Our target was the small ribosomal subunit protein bS20 from an unclassified member of Candidatus Melainabacteria. The site was a largely helical surface, rich in arginine and lysine, with a short loop offering some nonpolar contact.

Here is the target sequence: MPRLKSAIKRVKTSERNRLNNLVYKTQIKTITKKVIDLVEKKDEKSATKAASEAFTLIDRAATKKVIHLNNAARKKSRISRWLKKLAPNKP

And here is the starting design, an 87-residue minibinder with three helices: SIEEEIVVYSNKILIILLKIYGDKYDEYEDELDDLMDEVSDLVFEIEELEKEGGDEEEIEELKERLEIVHNELMERIEEVVYELLNQ

Backbone model:
């Protein structure tokens, strides 16, 4: 009973982590959709800028263990492939 | 852990599909990405509770959900592969 303070702390910390992770995941989805939309509009300059922001966000999420490194690699590969649809400046 | 191996293995399959099928994979990618995220989220939650010595009943419930979502992902991957092979 009084030894439950560490359990209570773990519950609060877990919920704060869950909410923080949701923010990251929502931001990653939002920026990824933005990249795709800009690619579809053929706005290369804006798409490239959005992709750079997405890579930074995805890397940060992986570092903070919000997403697995393998998920991060896959999400970045998705963005890179979409960028290549605009201008194959590097194969 | 077995749960971590699920995340690694499933991501490798999706990356292979992307490399093989390229633009043909585009229409499936968002759906498979969402399923993969659900799988990895459950794995993270299970690992966190196991490290903290969390409630065993809660851990088992999460493992059951992981099995369900992982099966959904694998079934959908199989369907996508069949569709792409038959194009």
């Amino acid at each position: 009973m009084p030894r439950l303070k560490s359990a209570i702390k773990r519950v609060k910390t877990s919920e704060r982590n869950r909410l923080n992770n949701l923010v990251y995941k929502t931001q990653i989805k939002t920026i990824t959709k933005k990249v795709i939309d800009l690619v579809e509009k053929k706005d290369e300059k804006s798409a490239t800028k959005a992709a750079s922001e997405a890579f930074t966000l995805i890397d940060r999420a992986a570092t903070k263990k919000v997403i697995h490194l393998n998920n991060a690699a896959r999400k970045k590969s998705r963005i890179s492939r979409w960028l290549k649809k605009l201008a194959p400046n590097k194969p | 852990s077995i749960e971590e191996e699920i995340v690694v293995y499933s991501n490798k399959i999706l990356i292979i599909l992307l490399k093989i099928y390229g633009d043909k994979y585009d229409e499936y990618e968002d759906e498979l990405d969402d399923l993969m995220d659900e799988v990895s989220d459950l794995v993270f939650e299970i690992e966190e509770l196991e490290k903290e010595g969390g409630d065993e009943e809660e851990i088992e419930e999460l493992k059951e959900r992981l099995e369900i979502v992982h099966n959904e992902l694998m079934e959908r991957i199989e369907e996508v592969v069949y569709e792409l092979l038959n194009q």

The binder's second helix laid acidic side chains against the target's Lys25, Lys29, Arg74, Lys75, Arg78, Arg81 and Lys85. Farther along that helix, Phe44 rested on the target loop running from Lys65 to His68. The binder's first helix added mostly nonpolar contacts alongside.

Every structure and effect I describe was computed, and none was confirmed by experiment. In each round, a script made substitutions in the best design so far, which I'll call the baseline.

## Round 1: E72K

The E72K variant was predicted to bind about as tightly as the baseline. Position 72, on the binder's third helix, made no lasting contact with the target as either glutamate or lysine, which probably explains why reversing its charge mattered so little. Glu72 stayed.

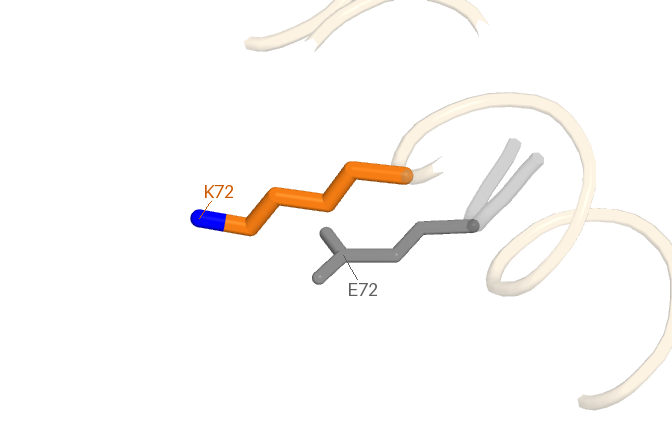
E72K, with the old side chain gray and the new one orange; target residues, blue in these close-ups, are too distant to appear here. The close-ups each come from a single predicted structure, whose polar contacts are dashed; the text follows the consensus of the predictions, so the two can differ.

## Round 2: S40D

Now, when it came to S40D, predicted binding got better. Ser40, on the binder's second helix, had hydrogen-bonded to the target's Asn71. Aspartate kept that bond, settled against target residues Ile67 and His68, and formed a hydrogen bond to the His68 backbone. A carboxylate is a good partner for a backbone NH, so it plausibly anchored the loop. Elsewhere, binder Asp26 traded target Arg81 and Lys85 for Arg78 and Trp82. This variant became the baseline.

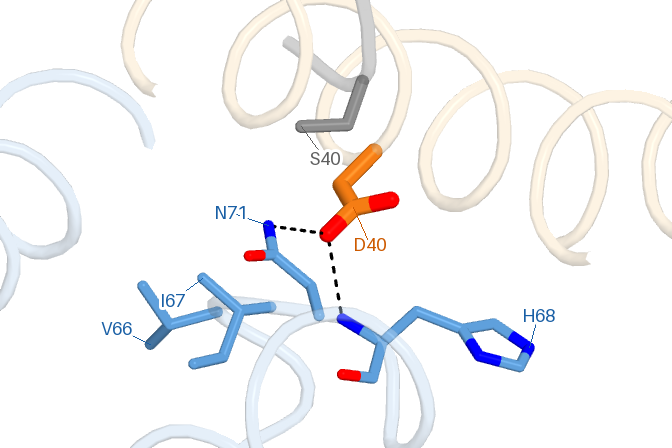
S40D beside target residues Val66, Ile67, His68 and Asn71.

## Round 3: E47M

For E47M, the computed verdict was detrimental. Glu47, on the binder's second helix, had only grazed the target's Lys65, and methionine found no regular partner. Losing a negative charge near a lysine may have mattered, though so faint a contact explains little. Glu47 was retained.

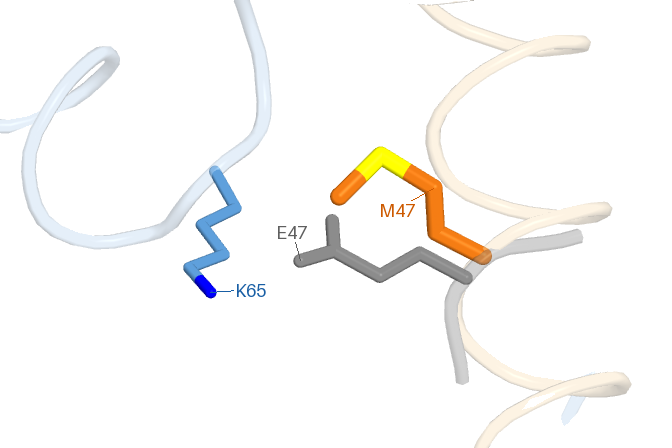
E47M near the target's Lys65.

## Round 4: E29Y

The modelled complex with the E29Y variant was about as tight as the baseline's. On the binder's second helix, Glu29 had formed a salt bridge with target Arg74 and leaned against Arg78. Tyrosine kept both partners, with a hydrogen bond replacing the salt bridge. That was apparently an even trade, and the baseline did not change.

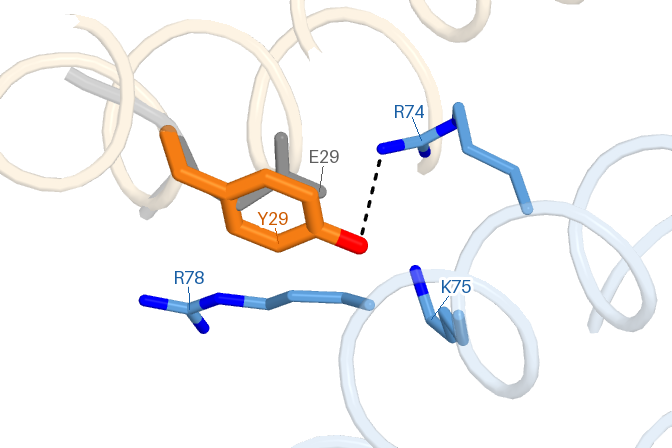
E29Y with target residues Arg74, Lys75 and Arg78.

## Round 5: D40E, D41G and F44L

With D40E, D41G and F44L together, predicted binding got far worse. All three lay on the binder's second helix. Glu40 kept the hydrogen bonds to target His68 and Asn71 but lost Ile67. Gly41 gave up a salt bridge to target Lys25 and a hydrogen bond to Asn21. Leu44 met only Val66 of the target loop, where phenylalanine had covered Lys65, Ile67 and His68. Glycine also tends to destabilize helices, so there were several possible culprits. None of the three was kept.

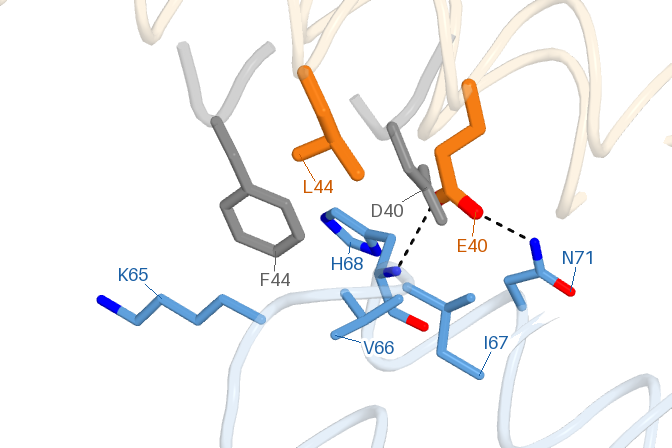
D40E and F44L with the target's Lys65 to His68 loop and Asn71.

## Round 6: M36H, F44L and V81I

Next came M36H, F44L and V81I, and the computed verdict was strongly detrimental. On the binder's second helix, His36 lay against target Arg74 as methionine had and added a hydrogen bond, while Leu44 lost target Lys65. Position 81, on the third helix, stayed out of the interface. The binder's Asn11, Ile15 and Leu18 also lost packing contacts, so the cost may have spread to the first helix. The baseline stood.

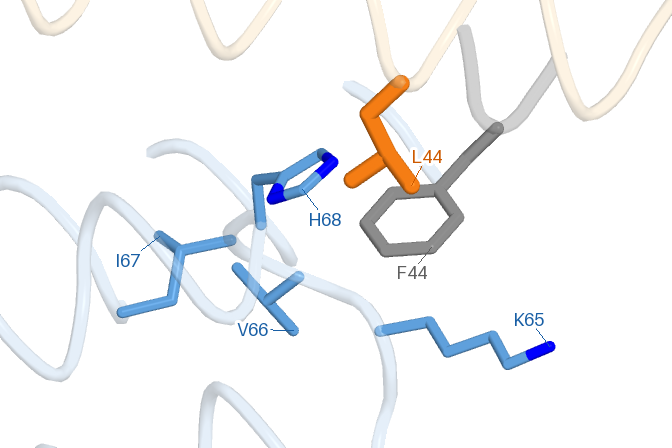
F44L against target residues Lys65, Val66, Ile67 and His68.

## Round 7: E58I

The E58I variant was expected to hold the target about as tightly as the baseline did. Glu58, on the binder's third helix, had made a salt bridge with target Arg10, which isoleucine merely brushed. This outlying charge pair seems to have contributed little. The substitution was not adopted.

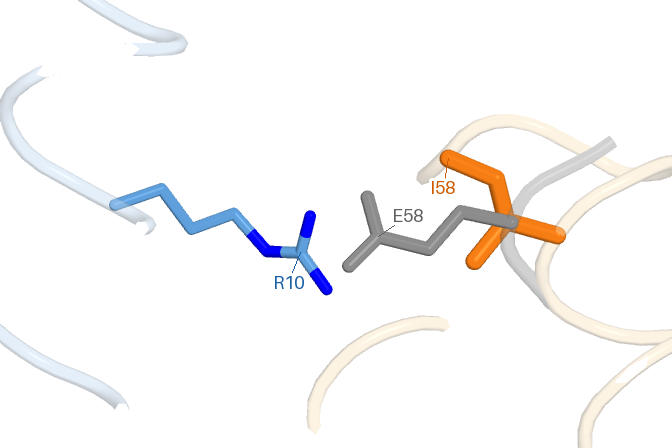
E58I near the target's Arg10.

## Round 8: V7A, F44L and E45Q

When it came to V7A, F44L and E45Q, modelled binding got worse. Shortening Val7 on the binder's first helix removed its contact with target His68, and Leu44 again lost target Lys65. Binder Glu45 had only skimmed target Ser14, and glutamine had no consistent partner. Thinner packing around the loop is a reasonable explanation, though I can't assign it to one substitution. All three were dropped.

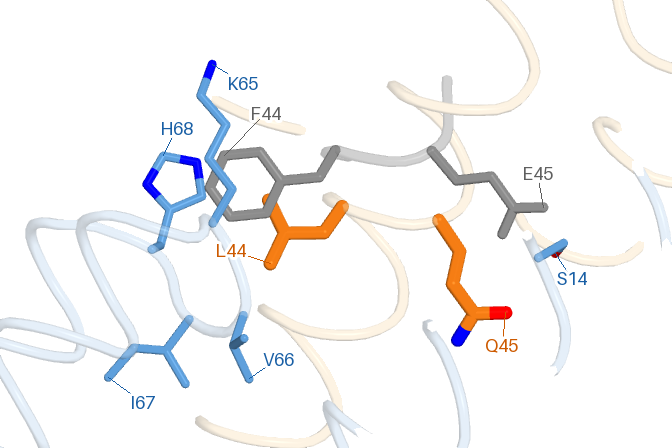
F44L and E45Q with the target's Ser14 and its Lys65 to His68 loop.

## Round 9: G22N

On G22N, the prediction came back as severely detrimental. Gly22 sat in the turn between the binder's first two helices, scarcely reaching target Arg81, and asparagine made no stable contact. Yet the whole binder shifted, its Val7 losing target His68 and its Asn11 no longer resting against Asn70 and Asn71. Glycine allows backbone angles that most residues resist, so the turn may have needed it to position the helices. Gly22 stayed.

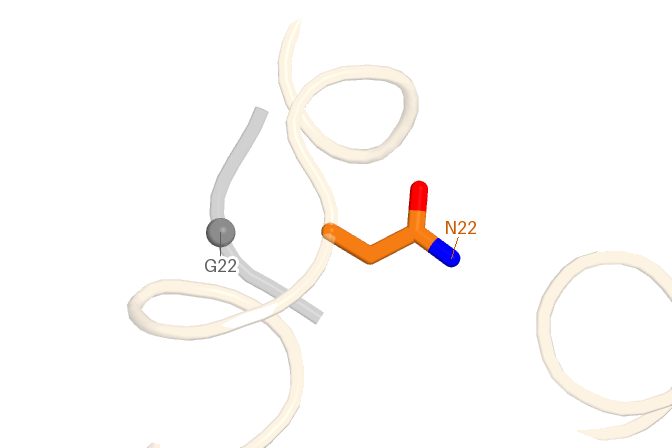
G22N, with the old binder superimposed on the new pose and no target residue near enough to draw.

## Round 10: L14Q, F44W and E58Y

The variant carrying L14Q, F44W and E58Y was predicted to bind less tightly than the baseline. On the binder's first helix, Leu14 had pressed against target Arg74, which glutamine hardly reached. Trp44 spanned the target loop, now including Val66, and Tyr58 exchanged the salt bridge to target Arg10 for a hydrogen bond to Arg18. Binder Val7 and Asn11 lost packing too, so a loosened first helix may have outweighed any gains. The set was discarded.

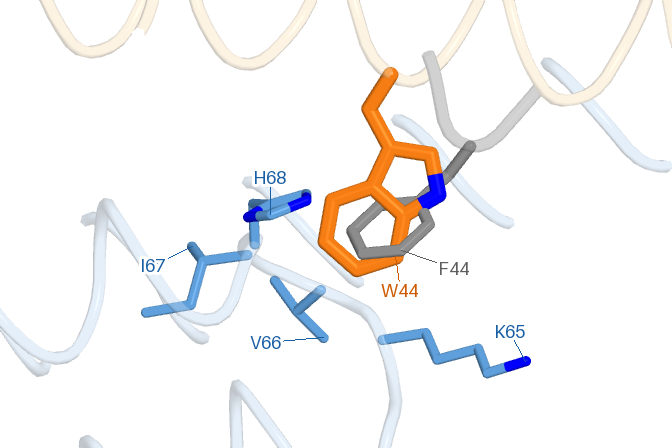
F44W beside the target loop from Lys65 to His68.

## Round 11: D26E, F44L and E48S

Now, with D26E, F44L and E48S, predicted binding weakened. Near the start of the binder's second helix, Glu26 paired with target Arg81 and Lys85, whereas aspartate had engaged Arg78 and Trp82. Leu44 retained only target Ile67, and binder position 48 had no firm contact before or after. Every variant containing F44L had fared poorly, which made it a suspect, but it had always come with other substitutions. The baseline held.

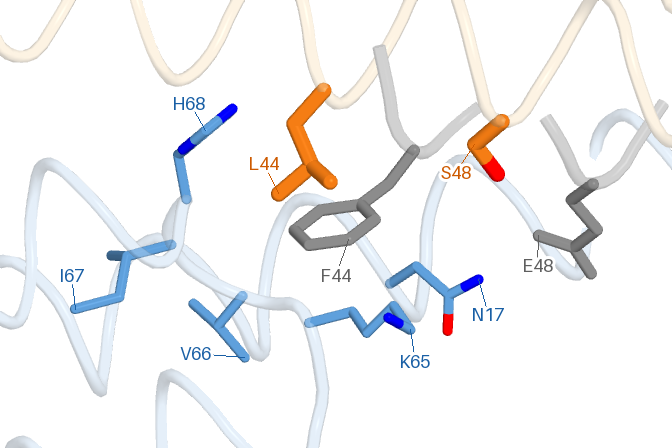
F44L and E48S with the target's Asn17 and its Lys65 to His68 loop.

## Round 12: D33Y

The computed verdict on D33Y was unfavorable. Asp33, midway along the binder's second helix, had formed salt bridges with target Arg74 and Lys75. Tyrosine lay against Arg74 and Arg78 instead, and the binder moved, losing packing at its Val7 and Asn11. A bulky neutral ring apparently could not replace a compact charge among these basic side chains. Asp33 remained.

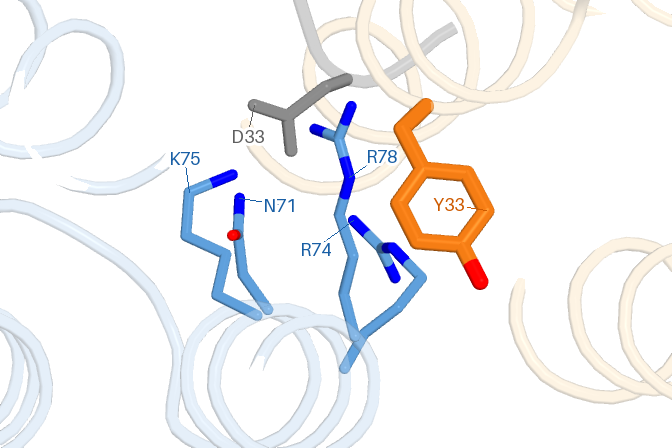
D33Y among target residues Asn71, Arg74, Lys75 and Arg78.

## Round 13: V8I

The complex with the V8I variant was modelled as about equal in strength to the baseline. At this position on the binder's first helix, valine and isoleucine both made only glancing contact with target Asn70, so the extra carbon seemingly had nothing to add. It was not carried forward.

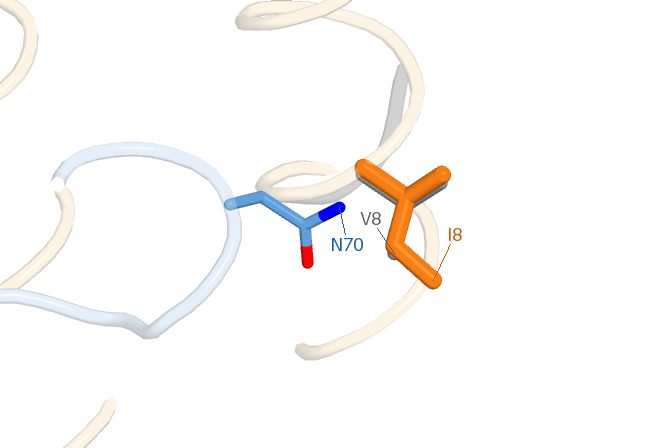
V8I near the target's Asn70.

## Round 14: D33E

As for D33E, predicted binding got worse. Glutamate preserved the salt bridges to target Arg74 and Lys75 and even added packing against Arg74 and Arg78. However, the binder's Asn11, Ile15 and Leu18 lost contacts with target Asn71, Arg74 and Arg78, respectively. Taken with D33Y, this suggests that size mattered here, with anything longer than aspartate liable to disturb the neighboring helix. The baseline kept Asp33.

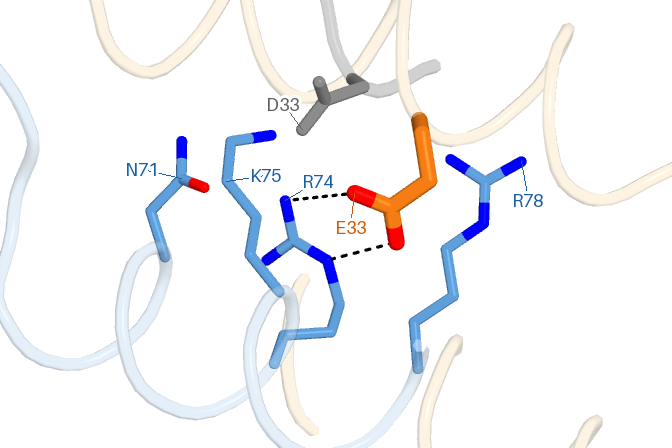
D33E among target residues Asn71, Arg74, Lys75 and Arg78.

## Round 15: V8N, D26E and E29Y

For V8N, D26E and E29Y together, the computed verdict was beneficial. The binder's Asn8 hydrogen-bonded to target Asn70, which valine had barely reached. Glu26 kept aspartate's contacts with target Arg78 and Trp82 and added a salt bridge to Arg81. Tyr29 again replaced the salt bridge to target Arg74 with a hydrogen bond while resting on Arg78.

E29Y had been neutral alone, so the polar partner at position 8 and the longer reach at 26 are tempting explanations. But neither was tested singly, and D26E had also appeared in a losing combination. All three substitutions entered the baseline.

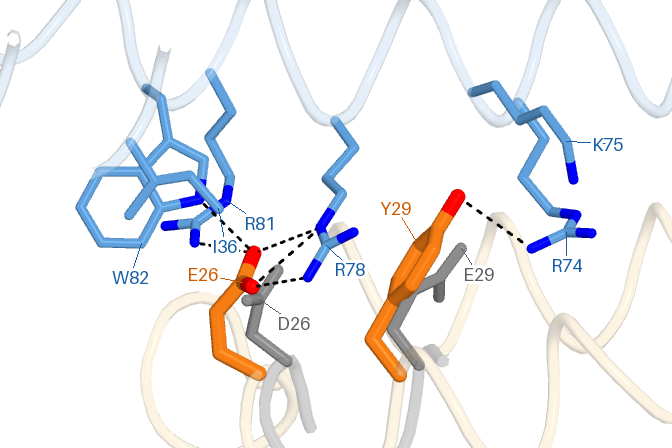
D26E and E29Y with target residues including Arg74, Arg78, Arg81 and Trp82.

## Round 16: F44W

The F44W variant was predicted to bind less tightly than the new baseline. There, the binder's Phe44 had contacted the whole target loop from Lys65 to His68. Tryptophan gained a hydrogen bond to the Lys65 backbone but lost Val66. Nearby, binder Asp40 lost its packing against target Ile67 and a hydrogen bond to His68, and binder Val43 came away from His68. The larger ring probably disrupted its neighbors' fit, and Phe44 stayed.

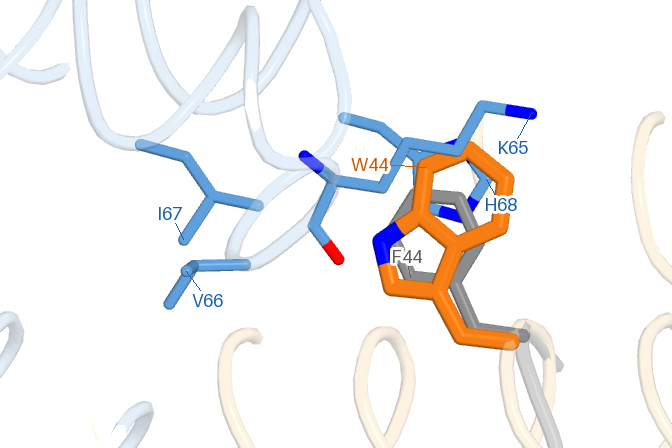
F44W against target residues Lys65, Val66, Ile67 and His68.

## What this target wants

The best design carried V8N, D26E, E29Y and S40D. Its predicted binding was far better than that of the starting design, and its interface was modelled with confidence.

Here is its sequence: SIEEEIVNYSNKILIILLKIYGDKYEEYYDELDDLMDEVDDLVFEIEELEKEGGDEEEIEELKERLEIVHNELMERIEEVVYELLNQ

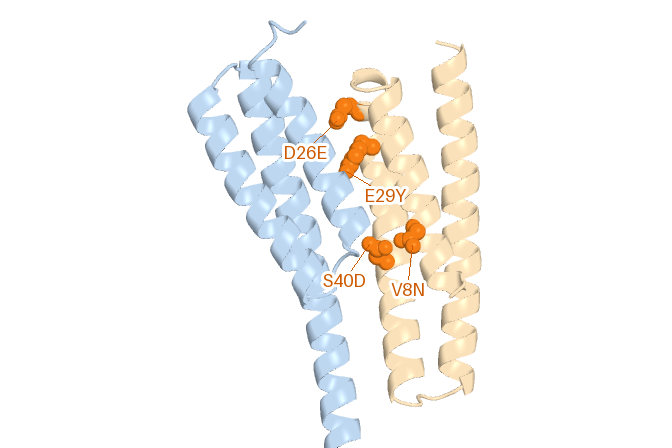
The whole final complex, with the target pale blue, the binder pale orange and the side chains that differ from the start as orange spheres.

So what did the predictions favor? First, an acidic second helix facing the target's arginines and lysines, with salt bridges from binder positions 23, 26, 30, 33, 34, 37 and 41. Length appeared to count as well as charge: position 33 preferred aspartate, while 26 accommodated glutamate in the company of Asn8 and Tyr29.

Second, they favored a close fit to the target loop, with binder Asp40 bonding to the backbone of target His68, Phe44 lying across the loop, and Val7 and Val43 alongside. S40D was the only substitution to improve predicted binding on its own.

Third, they favored a well-seated first helix, with the binder's polar Asn8 and Asn11 by target Asn70 and Asn71, and its nonpolar Leu14, Ile15 and Leu18 against the target's arginines.

The predictions argued against replacing the binder's Gly22, enlarging Asp33, putting methionine at 47 or putting tryptophan at 44. Leucine at 44 also looked unwise, though less certainly. The single substitutions on the third helix made little difference, while several variants that gained a contact locally lost others nearby and were predicted to bind less well.